Client: The target is the cold-shock DNA-binding domain protein from Brevibacterium: MPVGRVKWFDQEKGFGFVTSDEGDMFLHQTALPDGVKVAPGTRLEFDVVDGRRGKQVLKARLIDAVKRNRDPKKTADMIDDVITLLEDTSAGLRQGRFPDPVFSNKVAEVLRHIADDLEG

My starting nanobody, numbered sequentially, is: QVQLVESGGGLVQSGDSLRLSCTASGRTFNRFILGWYRQAPGKRRELVADIDEDGGADYADSVKGRFTISRDNTKDTVYLQMNSLKPEDTAVYYCNAALTHIGFDYWGKGTQVTVSS

This is the structural model for those sequences.
């Protein structure tokens, strides 16, 4: 199933847009589960259909319900660990070297997770 | 990139002792959990011992009382003292340095330990 993030959503009008690898898609509140509220950055898994206004989200749900049970200690431990990798990265960059792609992708993945946690 | 370099392996007889060393190139290991793993021919790599940043050590049951892991953060080095060696300890021994909260680790290239009867 396609995944994306809420670009913006107007709670009063009941619609907005999701950005994904396949572009921006229309999101109407009826595509959300009952009682679910979204904000810019909220991650969704959904079906896509071609509609009158272009591609639109048909049936969405929140990815990773675990995000709502954030643990500050766990996030701090991740931050401490990634700081160690960032020190290596910074030292190499100052010497004109980018890290290999596997290392770089791991660091980026962890930083994204931490950013999501902090945005709360 | 960081490289882990093991040394101290070799061929010894049953009952002998060896001390393995592993040194990191170009960085401090203060925040890593350091460990020794081994792999015998045809078997999976298994944990032998690890030591956390505060010096707390854990051992596989098969080596308890015979092997001792230690670290010297001033030399960025982890050691494995192996006493009362047995033929079943024959394996390639690998150094490992881990950041467990993000699931990342470095591995050494390994050093061969062979124990003859």
């Amino acid at each position: 199933m396609p995944v994306g993030r809420v670009k913006w959503f107007d709670q009063e009008k009941g619609f907005g847009f999701v950005t994904s690898d396949e572009g921006d898609m229309f999101l109407h509140q009826t595509a959300l589960p009952d009682g679910v509220k979204v904000a810019p950055g909220t991650r969704l898994e959904f079906d896509v259909v071609d509609g009158r206004r272009g591609k639109q989200v048909l049936k969405a749900r929140l990815i990773d319900a675990v995000k709502r049970n954030r643990d500050p200690k766990k996030t701090a431990d991740m931050i401490d660990d990634v700081i160690t990798l960032l020190e290596d990265t910074s030292a190499g960059l100052r010497q004109g070297r980018f890290p290999d792609p596997v290392f770089s992708n791991k660091v980026a993945e962890v930083l994204r997770h931490i950013a999501d946690d902090l945005e709360g | 990139q960081v490289q882990l370099v093991e040394s101290g392996g070799g061929l010894v007889q049953s009952g002998d002792s060896l001390r393995l060393s592993c040194t990191a190139s170009g960085r401090t290991f203060n925040r890593f959990i350091l460990g020794w793993y081994r792999q015998a021919p045809g078997k999976r790599r298994e944990l032998v011992a690890d030591i956390d940043e505060d010096g707390g050590a854990d051992y596989a049951d098969s080596v308890k009382g015979r092997f001792t892991i230690s670290r010297d953060n001033t030399k960025d080095t982890v050691y494995l003292q192996m006493n009362s060696l047995k033929p079943e300890d024959t394996a390639v021994y690998y150094c490992n340095a881990a950041l467990t909260h993000i699931g990342f680790d470095y591995w050494g290239k390994g050093t061969q330990v062979t124990v003859s009867s």

Consultant: All the structures and binding outcomes we discuss are computed, not measured.

Client: The first candidate is R31Y+H101Y+F104R. Binder R31 contacts target D80 and forms a salt bridge with D81, H101 touches target D77 and hydrogen-bonds to D81, and F104 rests on target L85 and F103. How would you describe the impact on binding?

Consultant: Strongly negative, the predictions say, with no reliable pose. Removing a charge pair while putting arginine on a hydrophobic patch could explain it. The starting design remains our template, the one each replacement builds on.

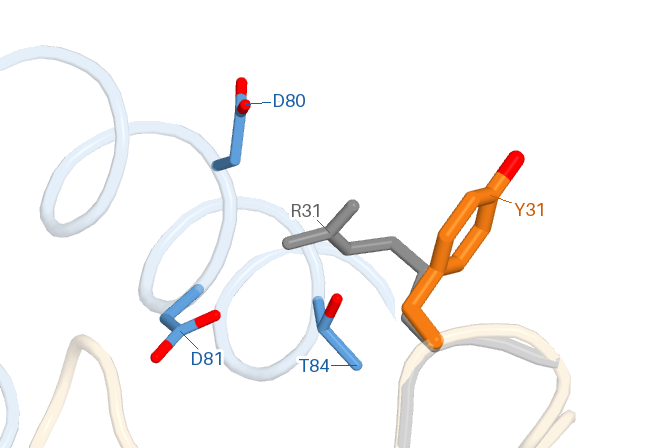
R31Y overlaid on the template's pose near target D80, D81 and T84, with old side chains gray, new ones orange and target residues blue. Throughout, dashed lines are the polar contacts of just the one model drawn; the discussion ignores those that don't recur across predictions.

Client: Next is R27Y+I102V+F104V. R27 forms a salt bridge with target D88. I102 nestles among target M78, D81, L85 and V110, its backbone hydrogen-bonded to K106. Is this a tighter or looser binder than the template?

Consultant: Looser, by prediction, and its placement is uncertain. Tyrosine cannot keep the salt bridge, and two smaller valines probably cover less of the target's nonpolar surface.

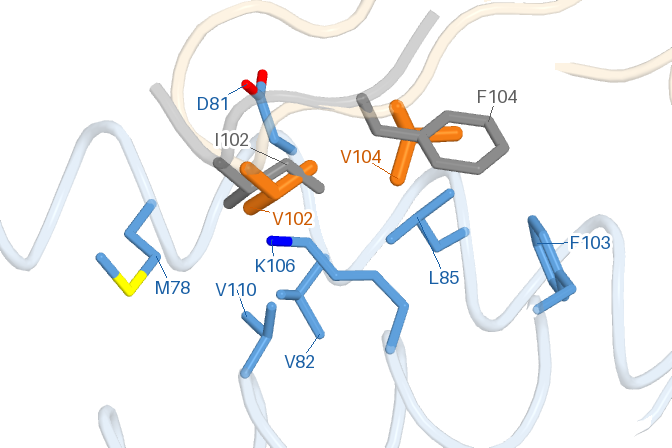
I102V and F104V beside target M78, L85, F103 and V110.

Client: Could L99Q+I102L+G103S weaken the interaction? L99 lies against target D81, T84 and L85, while binder G103 only grazes target K106.

Consultant: Yes, it is predicted to weaken it greatly, leaving no dependable pose. Glutamine brings a polar group to a leucine contact, and leucine at 102 branches differently from isoleucine. Either might spoil the fit.

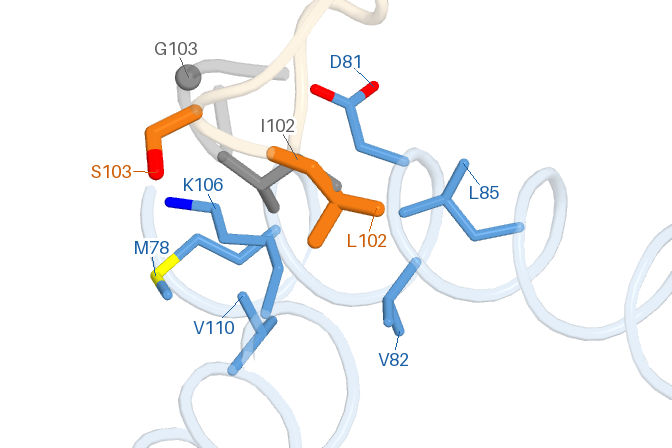
I102L and G103S overlaid on the template's pose near target M78, L85, K106 and V110.

Client: What impact would R27W+L99P+F104L have? R27 pairs with target D88, and the other two both touch target L85.

Consultant: A large negative one is expected, and no clear binding arrangement emerges. Tryptophan lacks arginine's charge, proline may distort the CDR3 loop, and leucine offers less surface than an aromatic ring.

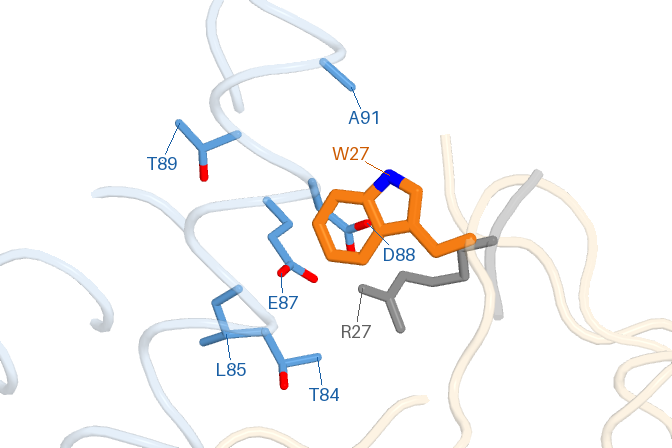
R27W overlaid on the template's pose near target E87, D88 and A91.

Client: R31K+G103S+F104Q changes the contacts with target D80 and D81, K106, and L85 and F103, respectively. Tighter or looser than the template?

Consultant: Predicted looser, without a trustworthy pose. Lysine keeps the charge and serine is small, so I suspect the polar glutamine facing the hydrophobic patch, though it isn't tested alone.

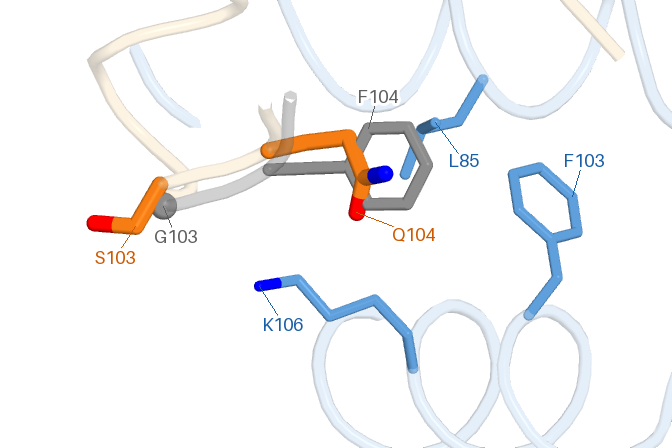
F104Q and G103S beside target L85, F103 and K106.

Client: Could R31M+F32N+I102Q weaken binding? R31 engages target D80 and D81, F32 leans on target T84, and I102 sits between target M78, L85 and V110.

Consultant: Yes, a steep loss is predicted, and the complex is poorly defined. Glutamine would probably shed water among those nonpolar side chains without finding good hydrogen bonds. Losing the ring at 32 may add to the cost.

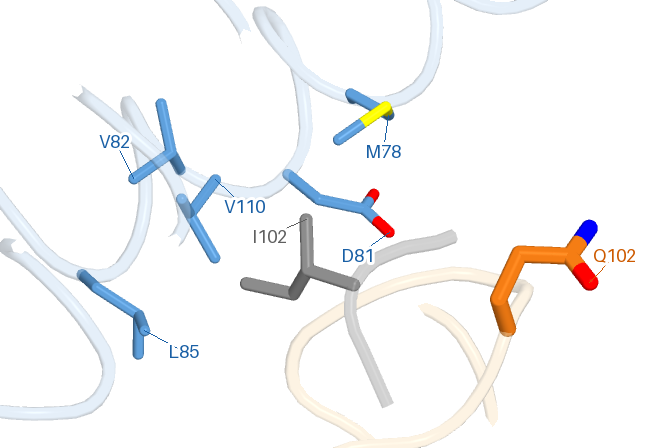
I102Q overlaid on the template's pose near target M78, V82, L85 and V110.

Client: Now T28N+F32Y+H101A. T28 has no lasting contact, F32 touches target T84, and H101 lies against target D77 and D81, bonding to D81 through both side chain and backbone. How would you describe the impact?

Consultant: Strongly positive, according to the predictions, so this becomes the template. N28 reaches target T84 and hydrogen-bonds to E87, while Y32 keeps the T84 contact. A101 retains the backbone bond to target D81 and fits against D77 and M78. Elsewhere, R27 gains contact with target A91, and binder Y106 loses its hydrogen bond to D88. The added polar contact and a closer fit by alanine may both help, but I can't divide the credit.

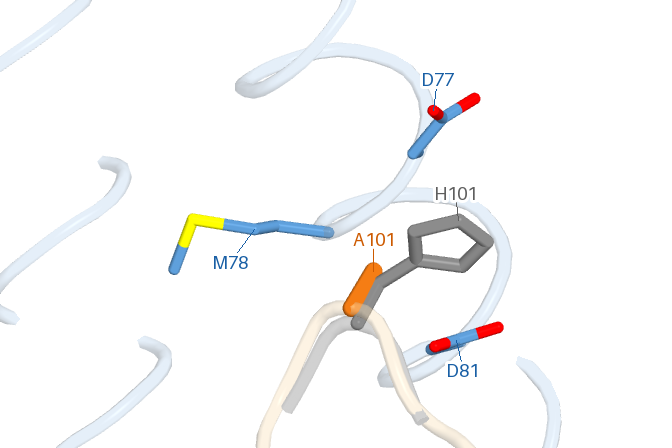
H101A beside target D77, M78 and D81.

Client: On that template, is L99F+G103T+Y106G tighter or looser? L99 meets target D81, T84 and L85, G103 brushes target K106, and binder Y106 now only skims target L85, D88 and F103.

Consultant: Much looser in the computation, with no settled pose. Phenylalanine may crowd the target helix, branched threonine may strain the loop, and glycine could loosen the loop's base.

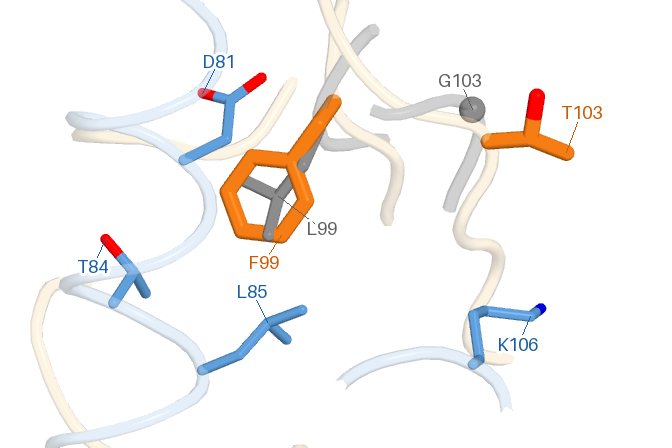
L99F and G103T beside target D81, T84, L85 and K106.

Client: Could R31N+I102F+Y106G weaken things? R31 now hydrogen-bonds to target T84 and the D80 backbone, I102 occupies its nonpolar hollow, and Y106 makes only glancing contacts.

Consultant: Yes, it is expected to weaken binding severely, and the binder can't be placed reliably. A rigid ring may not fit where isoleucine does, so hydrophobicity alone may be insufficient at 102. The other replacements could contribute too.

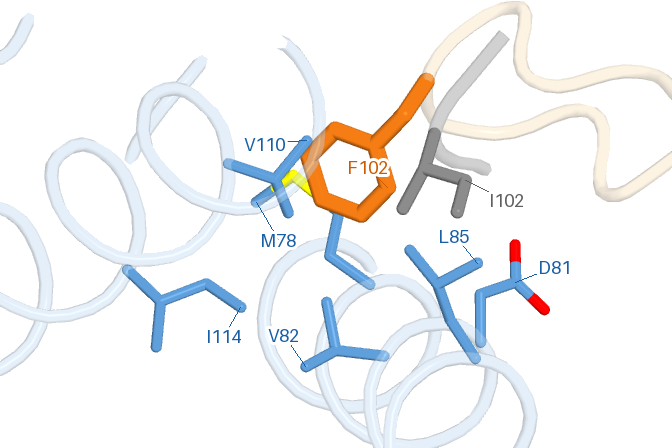
I102F beside target M78, V82, L85, V110 and I114.

Client: What is the impact of G103S+F104Y+Y106K? G103 and Y106 hardly touch the target, while F104 rests against target L85, F103 and K106.

Consultant: Negligible, by prediction, so the template stays. Y104 keeps all three contacts, S103 makes a backbone hydrogen bond with target K106, and the new lysine finds no regular partner. R31 also picks up packing on target T84 and a salt bridge with E87, yet there is no net gain. Tyrosine probably serves because it preserves the ring.

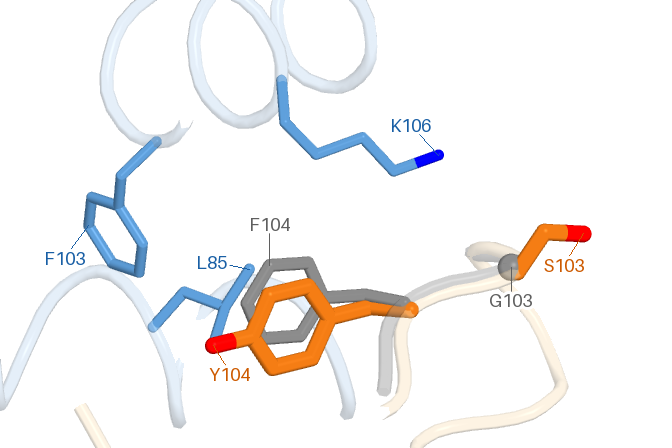
F104Y and G103S beside target L85, F103 and K106.

Client: Is R31M+A101V+F104L tighter or looser than the template? R31 bonds to target D80 and T84, A101 fits against target D77 and M78, and F104 covers the target's L85 and F103 patch.

Consultant: Far looser, as modelled, with no credible pose. Methionine gives up arginine's hydrogen bonds, and the ring at 104 goes again. Valine's branching might also be awkward at 101, though size alone is a poor explanation, since histidine fits in the starting design.

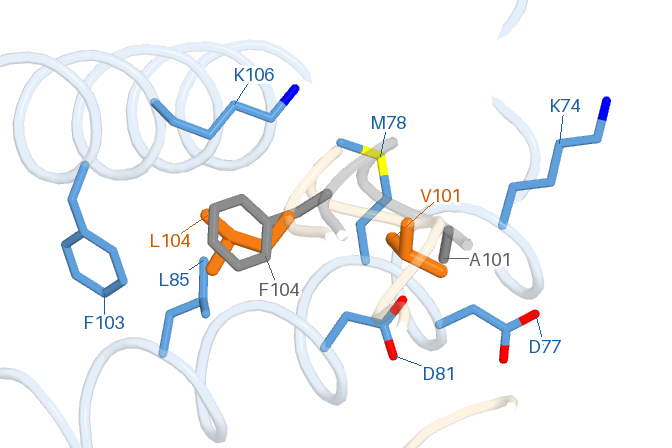
A101V and F104L overlaid on the template's pose near target D77, M78, L85 and F103.

Client: Could Y32K+F104P+Y106D weaken the interaction? Y32 touches target T84, F104 meets target L85, F103 and K106, and Y106 lies loosely by target D88.

Consultant: Yes, the predicted loss is large and the pose unresolved. Three aromatic rings disappear, proline constrains the backbone, and aspartate could be repelled by target D88.

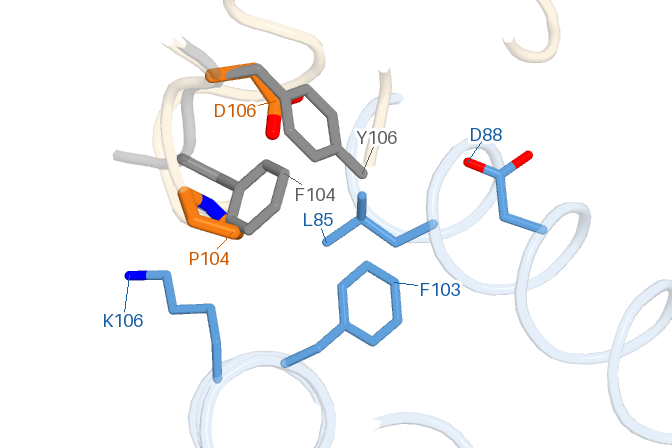
F104P and Y106D overlaid on the template's pose near target L85, D88, F103 and K106.

Client: How would I102A+G103V+F104Y affect binding? I102 contacts target M78, D81, L85 and V110, G103 grazes target K106, and F104 lies on the neighboring patch.

Consultant: Very negatively, the predictions suggest, with no convincing placement. Since Y104 was tolerated earlier, suspicion falls on the other two. Alanine would leave the hollow largely empty, and valine may restrict the turn at 103.

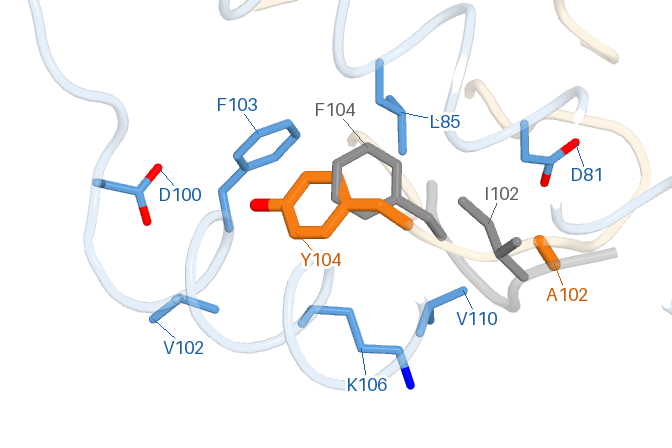
I102A and F104Y beside target L85, F103, K106 and V110.

Client: With Y32H+L99V+F104E, the old residues touch target T84, then D81, T84 and L85, then L85, F103 and K106. Tighter or looser?

Consultant: Predicted to be much looser, and no pose stands out. Glutamate might pair with target K106, but it would put a charge against L85 and F103. Valine may also be too short to replace leucine's packing.

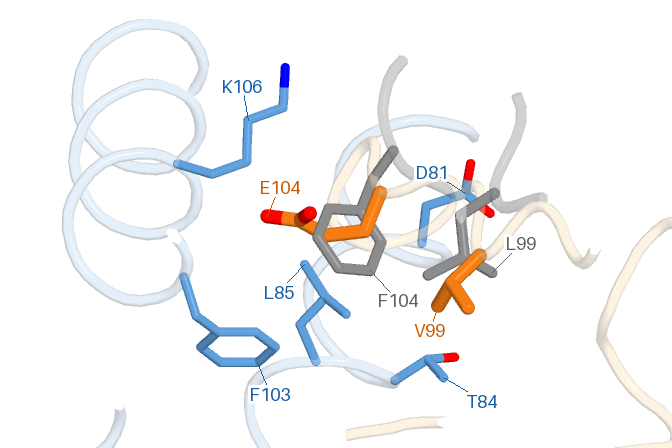
F104E and L99V overlaid on the template's pose near target T84, L85, F103 and K106.

Client: Could Y32L+L99Y+G103P weaken binding? Y32 and L99 both rest on target T84, L99 also meets D81 and L85, and G103 lies near target K106.

Consultant: Yes, considerably, by prediction, and its position on the target is unclear. Tyrosine may be too bulky at 99, and proline could reshape the backbone between binder I102 and F104.

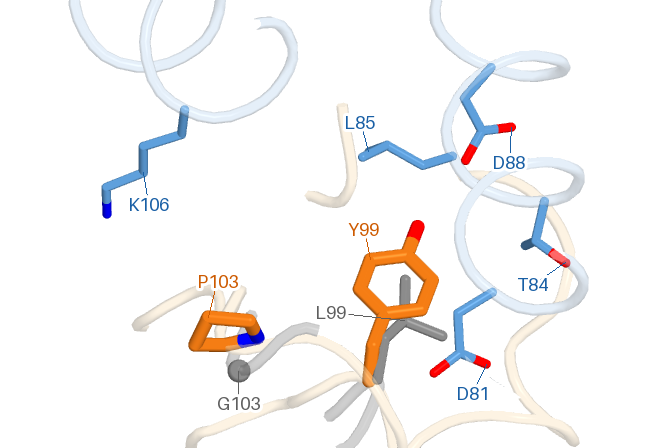
L99Y and G103P beside target D81, T84, L85 and K106.

Client: Next, R31K+E53K+G103N. R31 hydrogen-bonds to target D80 and T84, E53 in CDR2 has no consistent contact, and G103 just brushes target K106. How would you describe the impact?

Consultant: Positive in the predictions, and this becomes the template. N103 makes a backbone hydrogen bond with target K106. K31 only skims target T84, K53 has no stable partner, and R27 loses its contact with target A91. These contacts don't fully explain the gain, since S103 made a similar bond in a candidate that merely tied. Replacing glutamate with lysine may suit this acidic target surface at longer range, but that is an inference.

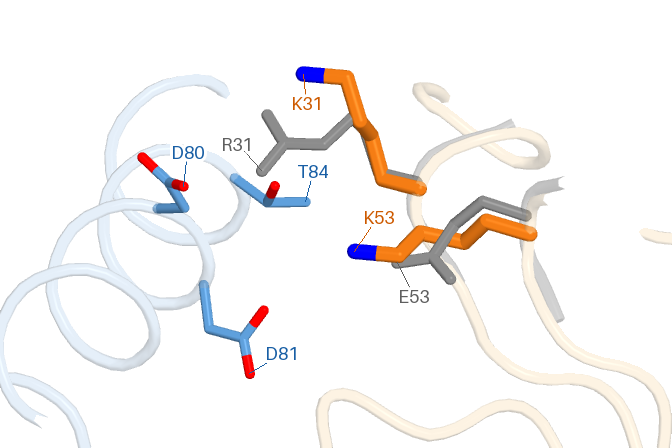
R31K and E53K, with target D80, D81 and T84.

Client: Relative to this template, is K31H+L99D+Y106G tighter or looser? K31 and Y106 touch the target only lightly, while L99 sits against target D81, T84 and L85.

Consultant: Far looser is the prediction, with no secure pose. Aspartate probably both loses leucine's packing and repels target D81. All three candidates containing Y106G fare badly, so glycine there may also hurt.

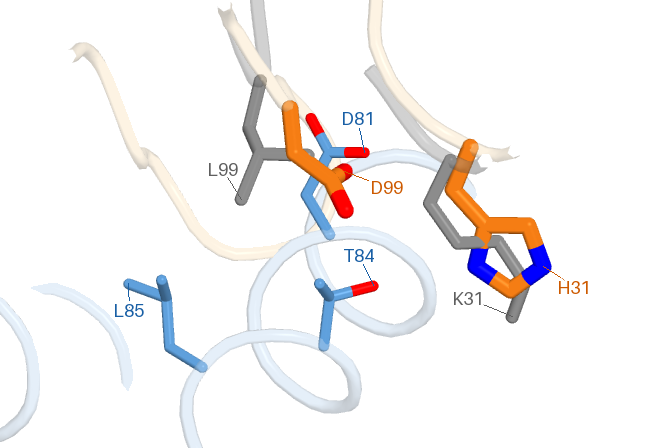
L99D and K31H overlaid on the template's pose near target D81, T84 and L85.

Client: Which design is best overall?

Consultant: The one carrying T28N+R31K+F32Y+E53K+H101A+G103N. It is predicted to bind far better than the starting design, with moderate confidence in its interface. Its sequence is: QVQLVESGGGLVQSGDSLRLSCTASGRNFNKYILGWYRQAPGKRRELVADIDKDGGADYADSVKGRFTISRDNTKDTVYLQMNSLKPEDTAVYYCNAALTAINFDYWGKGTQVTVSS

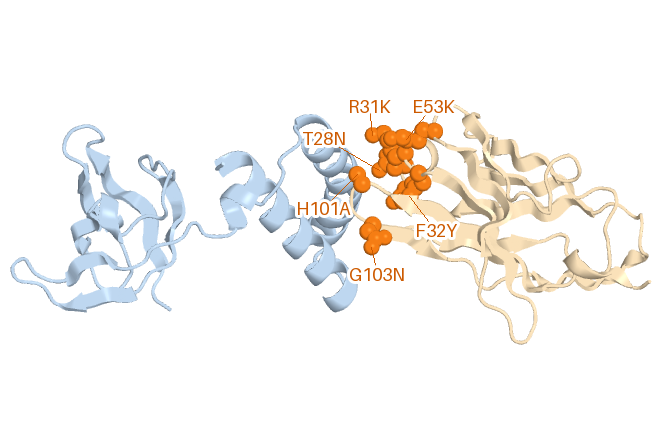
The final complex, with the target pale blue, the binder pale orange and side chains that differ from the start as orange spheres.

Client: What does this target want from a binder?

Consultant: The predictions favor a hydrophobic CDR3 core against the target's helices: leucine at 99 on target T84 and L85, isoleucine at 102 among M78, L85 and V110, and phenylalanine, or perhaps tyrosine, at 104 on L85 and F103. Alanine suits 101, and 103 accommodates asparagine, serine or glycine. The backbone matters as well, with binder residues 100 and 101 hydrogen-bonding to target D81, and 102 and 103 to target K106.

Around that core, they favor arginine at 27 for target D88, asparagine at 28 for target E87, an aromatic ring at 32 over target T84, and possibly more positive charge overall. They disfavor resizing 99 or 102, putting polar or charged side chains there, losing the ring at 104, and introducing proline or branched residues at 103. Because the replacements always come in threes, each of these preferences remains an inference.